# Side-chain changes in a minibinder against Branchiostoma profilin

This site on Branchiostoma profilin, an actin-binding protein, posed a problem of mixed chemistry. Its largely helical surface placed aromatic and aliphatic side chains among glutamines, a histidine and a lysine, so a binder had to cover nonpolar carbon while leaving the polar groups either a partner or access to water.

Target sequence: MSWQQYVDQHLVATQCVTMAAICGLDGSIWAKSNGLELSQDEVATLARSFSKDEVLAANGIRIGGTKYIYLSGDDKLIRGKKDRQGVHIVKTKTAMVMALYAEPILPEQCAVVVEKLGDWLIQNDL

Starting binder sequence: DKMEKELEKQVKELIKLIKEGDEEKFVNLLFEFSAGAFKYILENPTEEGKEKIRKLFAELKEELKKHGMSKMAVDYFELSMFMAAVVMKQ

Modelled complex:
Amino acid sequence: MSWQQYVDQHLVATQCVTMAAICGLDGSIWAKSNGLELSQDEVATLARSFSKDEVLAANGIRIGGTKYIYLSGDDKLIRGKKDRQGVHIVKTKTAMVMALYAEPILPEQCAVVVEKLGDWLIQNDL
Amino acid sequence: DKMEKELEKQVKELIKLIKEGDEEKFVNLLFEFSAGAFKYILENPTEEGKEKIRKLFAELKEELKKHGMSKMAVDYFELSMFMAAVVMKQ
């Protein structure tokens, strides 16, 4: 049971997301899907940004250098959008579960799988 | 139908691993089983196809209830079953 298996089997294989990653709150990347560009600086910035509505509204959400407009969030959630694409990020005790989606995938489809995996990590003290 | 037979074979092996208490091998084969199950649902999106997969997961669930495993392994199994249900809705 590797983090790559969670990304590949429980996120990407469902076809409810286009790309996904699981990252540590320290900026480490535990696993990511093929083709997803993501830096440790971007991960660390996102990890510090939960509940920071003013910062997210001003700076956006940066993934692979791409800026997504901040839509909503709280202490455990960040949602963003760019054109017909979006991002859904949930925070756990030690990690973030992140996914991108694009049409025809609906935001709710992405949210369900990302949030379920996040809940599972929380239930296991991760 | 080769895919269906392979999934059935994997369920029999998963049940064996449950009975033996081999959690590492169980979790590893469960990943392969789940990937095949998701693919099967996507290629056979009929209610008949979905019901075949529901029955396979239900069989594993009953064996896990009967013999038990660690909370981590059981929770991991239930995550796989949940994701199959999500795939079925698409």

The 90-residue binder met the site mainly through its helices 2 and 4. All structures and binding outcomes here came from computational prediction, and none was measured in the lab. Each mutant was made from the best binder so far, the incumbent, and compared with it.

## 1. D75R

On binder helix 4, D75 only grazed target W120 and N124. Changing it to arginine was predicted to destabilize the complex greatly, and the starting design remained the incumbent. The mutant had no reliable bound pose. Either the added length or the reversed charge may have been responsible, since there was little contact to lose.

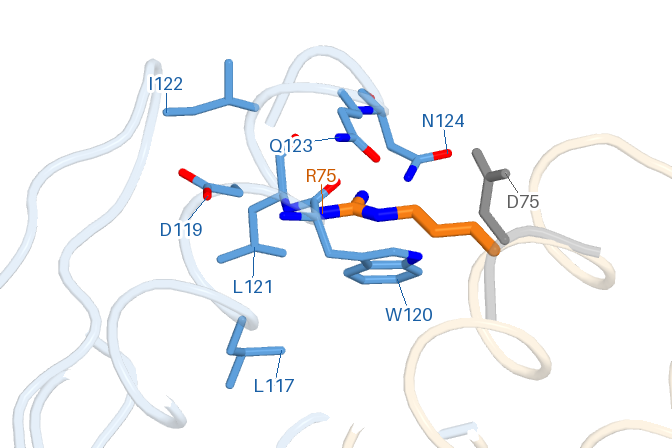
D75R overlaid on the incumbent's pose, with the old side chain gray, the new one orange and target residues, including W120, Q123 and N124, blue. Throughout, dashed lines are the polar contacts of just the one model drawn; some don't hold up in repeat predictions, and the text doesn't count them.

## 2. V87G

V87, near the end of binder helix 4, rested against target T14. With glycine there, the mutant scored far below the incumbent and could not be placed with confidence. Glycine removed the side chain that covered the threonine and also tends to loosen helices, so both effects may have contributed.

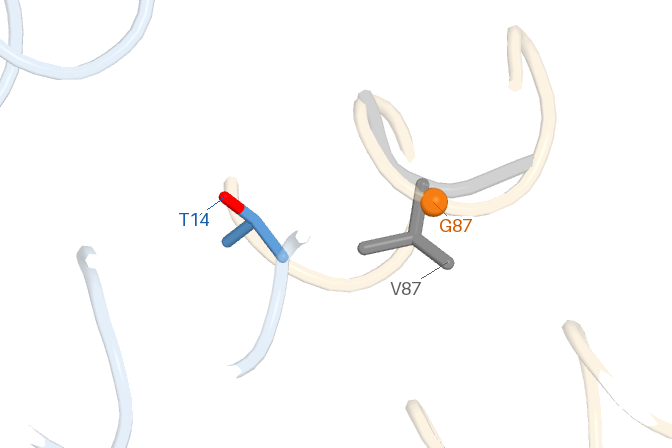
V87G overlaid on the incumbent's pose beside target T14.

## 3. V87T

The same binder valine, packed against target T14, was changed to threonine, which has a similar branched shape with a hydroxyl in place of one methyl. Predicted binding was weaker, though the loss was smaller than with glycine. No dependable pose emerged. Taken together, the two changes suggested that both bulk and nonpolar character mattered here.

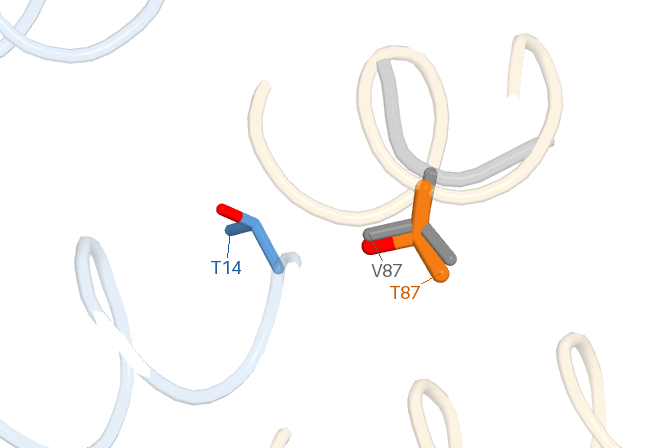
V87T superimposed on the incumbent's pose, with target T14.

## 4. D75W

Tryptophan replaced binder D75, which lay at the fringe of target W120 and N124. This mutant scored far below the incumbent, and its placement was uncertain. A neutral aromatic had now fared as poorly as arginine, which pointed toward side-chain size as a shared difficulty.

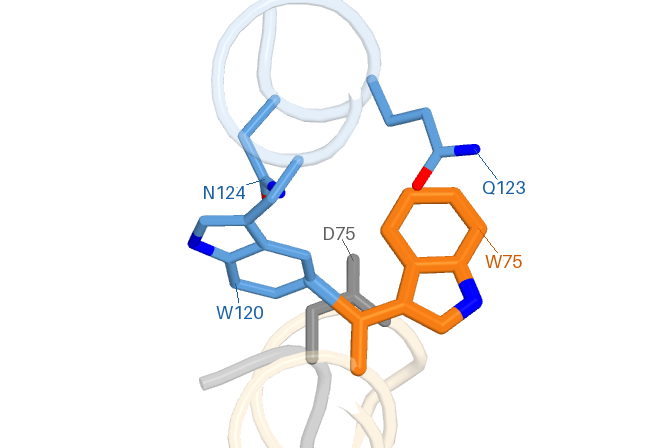
D75W with target W120, Q123 and N124.

## 5. L79Q

L79, in the middle of the contact face of binder helix 4, packed against target Y6, K116 and W120. The change to glutamine was predicted to destabilize the complex severely, leaving no trustworthy pose. Two aromatic rings and the carbon stem of a lysine make natural partners for leucine. An amide among them would probably have shed water without gaining enough hydrogen bonds in return.

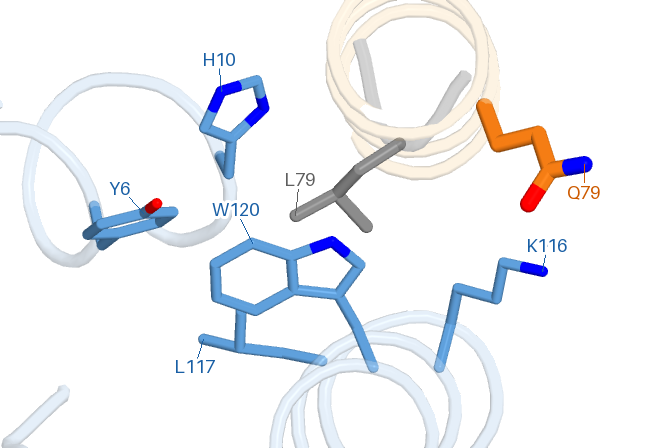
L79Q overlaid on the incumbent's pose among target Y6, H10, K116, L117 and W120.

## 6. M72W

Binder M72, earlier in helix 4, lay against target N124 and was changed to tryptophan. Predicted binding was essentially unchanged, so the incumbent stayed. The tryptophan packed against target M1 and N124 and formed a hydrogen bond to the latter. The position apparently had room for a large ring, although the added contacts brought no clear benefit.

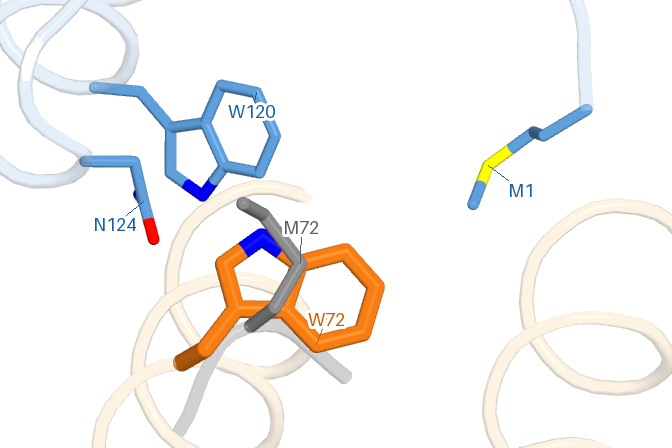
M72W with target M1, W120 and N124.

## 7. F82V, V86S and Q90E

These changes fell toward the binder's C-terminus. On helix 4, F82 had covered target V112 and K116 and V86 had met target V112 and V113, while Q90 in the following loop touched target C16. The mutant scored far below the incumbent and had no credible pose. A smaller residue at 82 and a polar one at 86 plausibly uncovered the target's pair of valines, but their effects could not be separated from the new charge at 90.

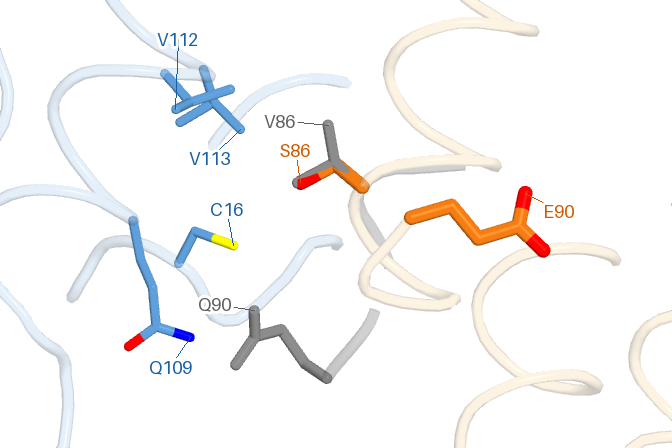
V86S and Q90E overlaid on the incumbent's pose near target C16, Q109, V112 and V113.

## 8. L42K

L42 on binder helix 2 leaned on Q15 in a target loop. Lysine here was predicted to stabilize the complex, and the mutant became the incumbent.

K42 still packed against target Q15, and the new contacts lay elsewhere. Binder N28 and K71 gained hydrogen bonds to target Q5 and N124, respectively, and binder Y76 reached target Q5. The gain may therefore have reflected a shift in how the whole binder sat more than a local preference for lysine.

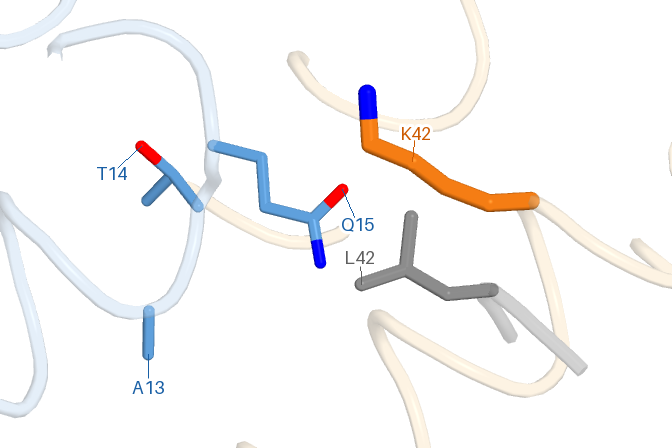
L42K with target A13, T14 and Q15.

## 9. F38I, L79K and F82Y

On binder helix 2, F38 had covered target A13 and T14. On helix 4, L79 had touched target Y6, H10, K116 and W120, and F82 had touched target V112 and K116. With all three changed, predicted binding was much weaker, and the pose was unresolved. Placing a lysine near target K116 was a plausible cause, consistent with the earlier L79Q result, although the lost ring at 38 and added hydroxyl at 82 could also have contributed.

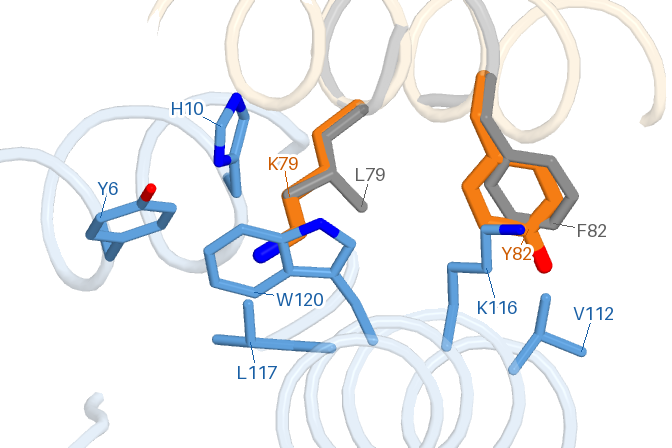
L79K and F82Y overlaid on the incumbent's pose, with target residues including Y6, V112, K116 and W120.

## 10. M72F, D75N and Y76L

These changes clustered on binder helix 4. In the incumbent, M72 touched target M1, D75 rested on target W120, and Y76 spread across target M1, Q5, Y6, Q9 and H10. The mutant scored above the incumbent, and all three changes were carried forward.

F72 packed against target M1 and W120, N75 made a backbone hydrogen bond with that tryptophan, and L76 met target Y6 and W120. Binder F31 left target D8 and gained target Q5, Y6 and H10. Hydrogen bonds from binder S34 to target Q9 and from binder K71 to target N124 disappeared. The smaller residue at 76 may have made room for F31 while nonpolar packing around the tryptophan improved, but no single change could be credited.

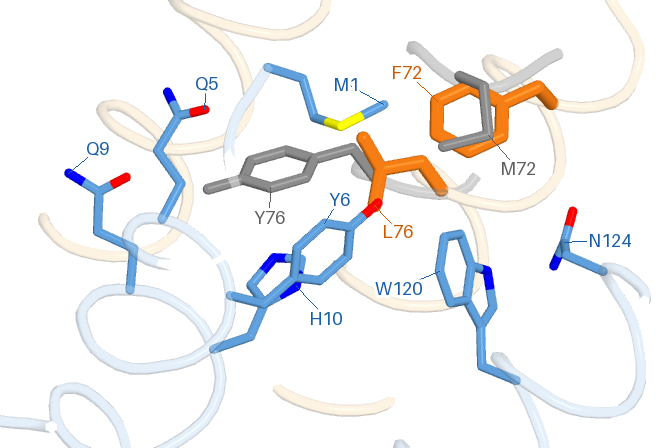
Y76L and M72F with target residues including M1, Y6, H10 and W120.

## 11. F31W

F31 on binder helix 2 sat against target Q5, Y6, Q9 and H10. Enlarging it to tryptophan was predicted to destabilize the complex sharply. No reliable pose remained to inspect, but a likely explanation was that the fused rings did not fit a space already filled by phenylalanine.

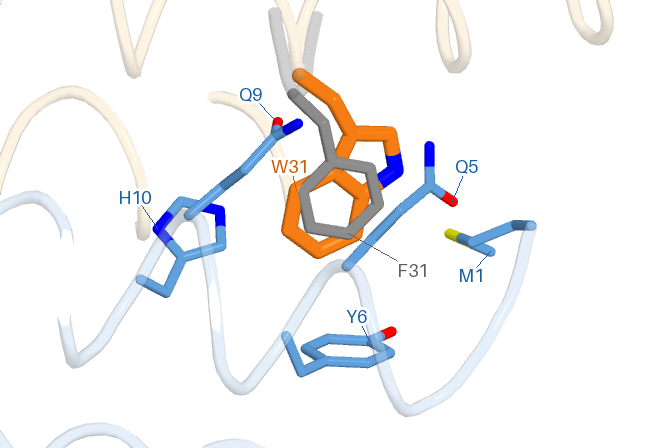
F31W with target M1, Q5, Y6, Q9 and H10.

## 12. F82R

Arginine replaced binder F82, whose ring lay over target V112 and K116. Predicted binding became far weaker, and the mutant's position on the target was uncertain. The change probably sacrificed a flat nonpolar surface while bringing a positive charge close to the target's lysine.

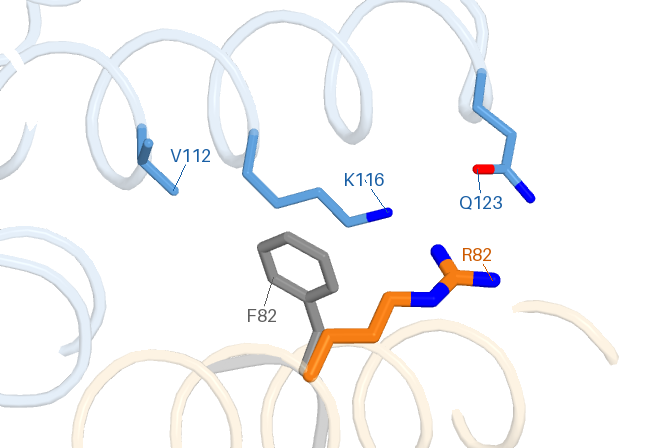
F82R superimposed on the incumbent's pose, with target V112, K116 and Q123.

## 13. K42L

Binder K42, in contact with target Q15, was changed back to leucine. The mutant scored far above the incumbent and replaced it, keeping F72, N75 and L76.

Leucine touched the same target glutamine, so the contacts did not explain the gain. Lysine had been favored before the helix 4 changes and leucine after them, which suggested that the preference at 42 depended on the rest of the interface.

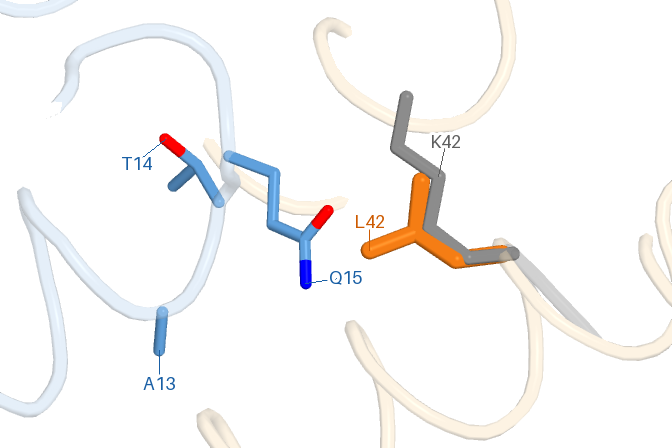
K42L with target A13, T14 and Q15.

## 14. N28D, A35S and F72E

On binder helix 2, N28 had hydrogen-bonded to target Q5 and the backbone of target M1, and A35 had touched target Q9. On helix 4, F72 had covered target M1 and W120. The combined changes were predicted to destabilize the complex and were not kept.

D28 and S35 retained their predecessors' contacts, whereas E72 lost both partners and only brushed target N124. Loss of the ring was thus the most visible explanation, though it was not tested alone.

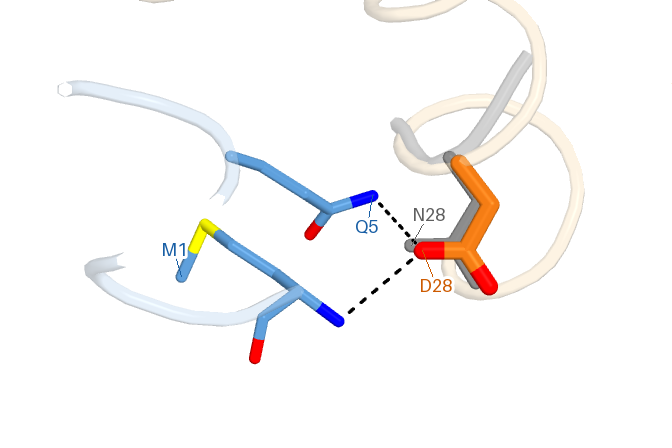
N28D with target M1 and Q5.

## 15. L42F, N75D and L76S

Binder L42 had touched target Q15, N75 had shared a backbone hydrogen bond with target W120, and L76 had packed against target Y6 and W120. The mutant scored about level with the incumbent, which was retained.

F42 reached target T14 as well as Q15. D75 kept the backbone bond, packed against target W120 and Q123, and hydrogen-bonded to target Q123 and N124, while S76 scarcely reached the tryptophan. Among the shifts elsewhere, binder K71 bonded to the backbone of target Q123, and binder N28 lost its bond to target Q5. The added contacts may have offset the packing lost at 76.

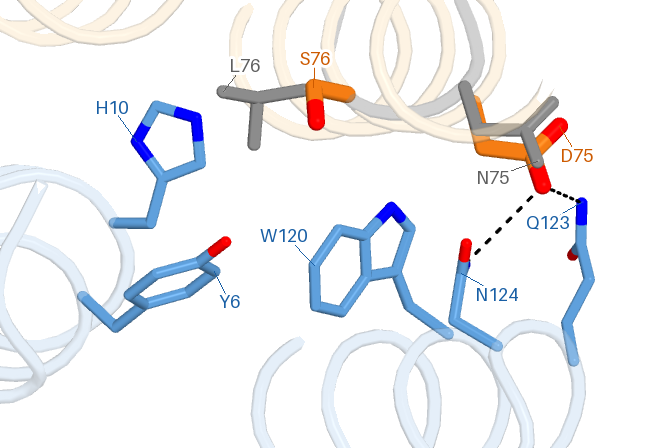
N75D and L76S with target Y6, H10, W120, Q123 and N124.

## 16. E32K

E32 on binder helix 2 made only glancing contact with target Q9. Reversing its charge with lysine gave weaker predicted binding. K32 touched the glutamine just as lightly, so the contacts offered no explanation, although a longer-range electrostatic effect was possible.

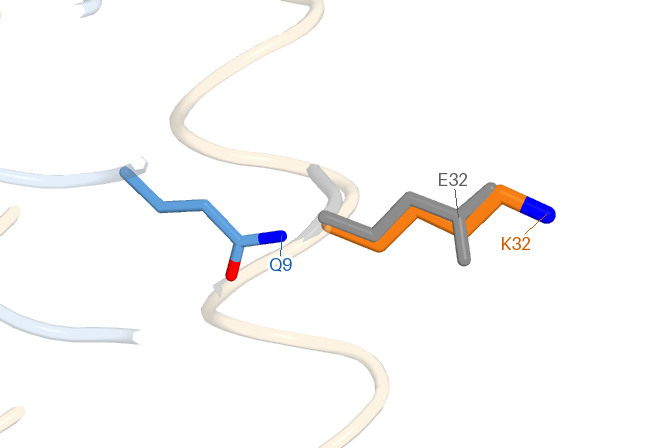
E32K beside target Q9.

## 17. S34N, L42I and F82W

Binder S34 had lightly touched target H10, L42 had rested on target Q15, and F82 had spanned target V112 and K116. This mutant scored below the incumbent.

N34 bonded to the backbone of target Q9 and I42 kept target Q15, but W82 held only target K116. Binder F38 and S80 both lost contact with target H10, while binder M83 gained target L117. The losses at the target's histidine and valine may have outweighed the gains, though the responsible change was not isolated.

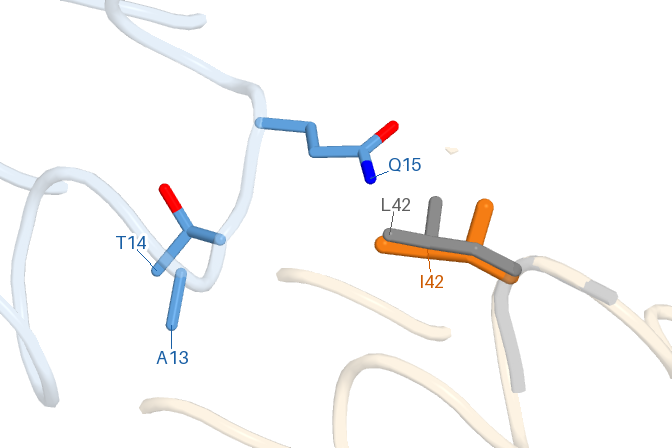
L42I with target A13, T14 and Q15.

## The resulting design and the target's preferences

Mutant 13 was the best design overall, with predicted binding far stronger than that of the start and a confidently modelled interface. It carried M72F, D75N and Y76L, with position 42 restored to leucine.

Final binder sequence: DKMEKELEKQVKELIKLIKEGDEEKFVNLLFEFSAGAFKYILENPTEEGKEKIRKLFAELKEELKKHGMSKFAVNLFELSMFMAAVVMKQ

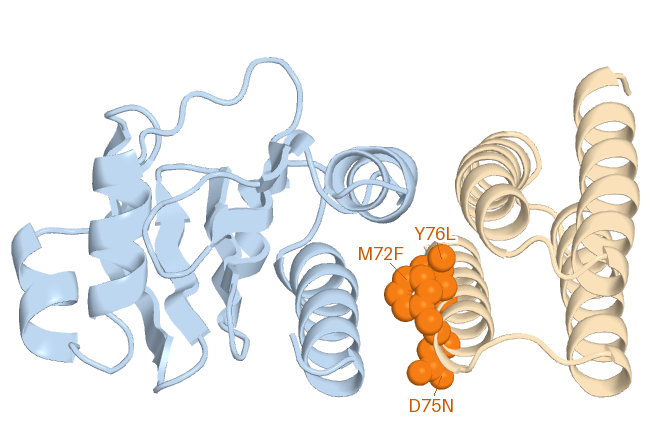
The final complex, with the target pale blue, the binder pale orange and side chains that differ from the start shown as orange spheres.

The predictions favored a mostly nonpolar face across both binder helices. On helix 2, F31 covered the target around Y6 and Q9, and F38 covered target H10, A13 and T14. Leucine was preferred to lysine at 42 once helix 4 had changed. On helix 4, the favored set of F72, N75 and L76 joined L79 around target W120, while F82, M83 and V86 covered target V112, V113 and K116, and V87 met target T14. Polar binder residues completed the fit, with N28, S80 and Q90 hydrogen-bonding to target Q5, H10 and Q109, respectively.

The clearest predicted preferences, drawn from single changes to the binder, were for phenylalanine at 31 and 82, leucine at 79, valine at 87 and a short polar residue at 75. Position 72 tolerated a large ring. The predictions disfavored extra bulk at 31 or 75, a polar side chain at 79, glycine or threonine at 87, and a positively charged residue at 32 or 82.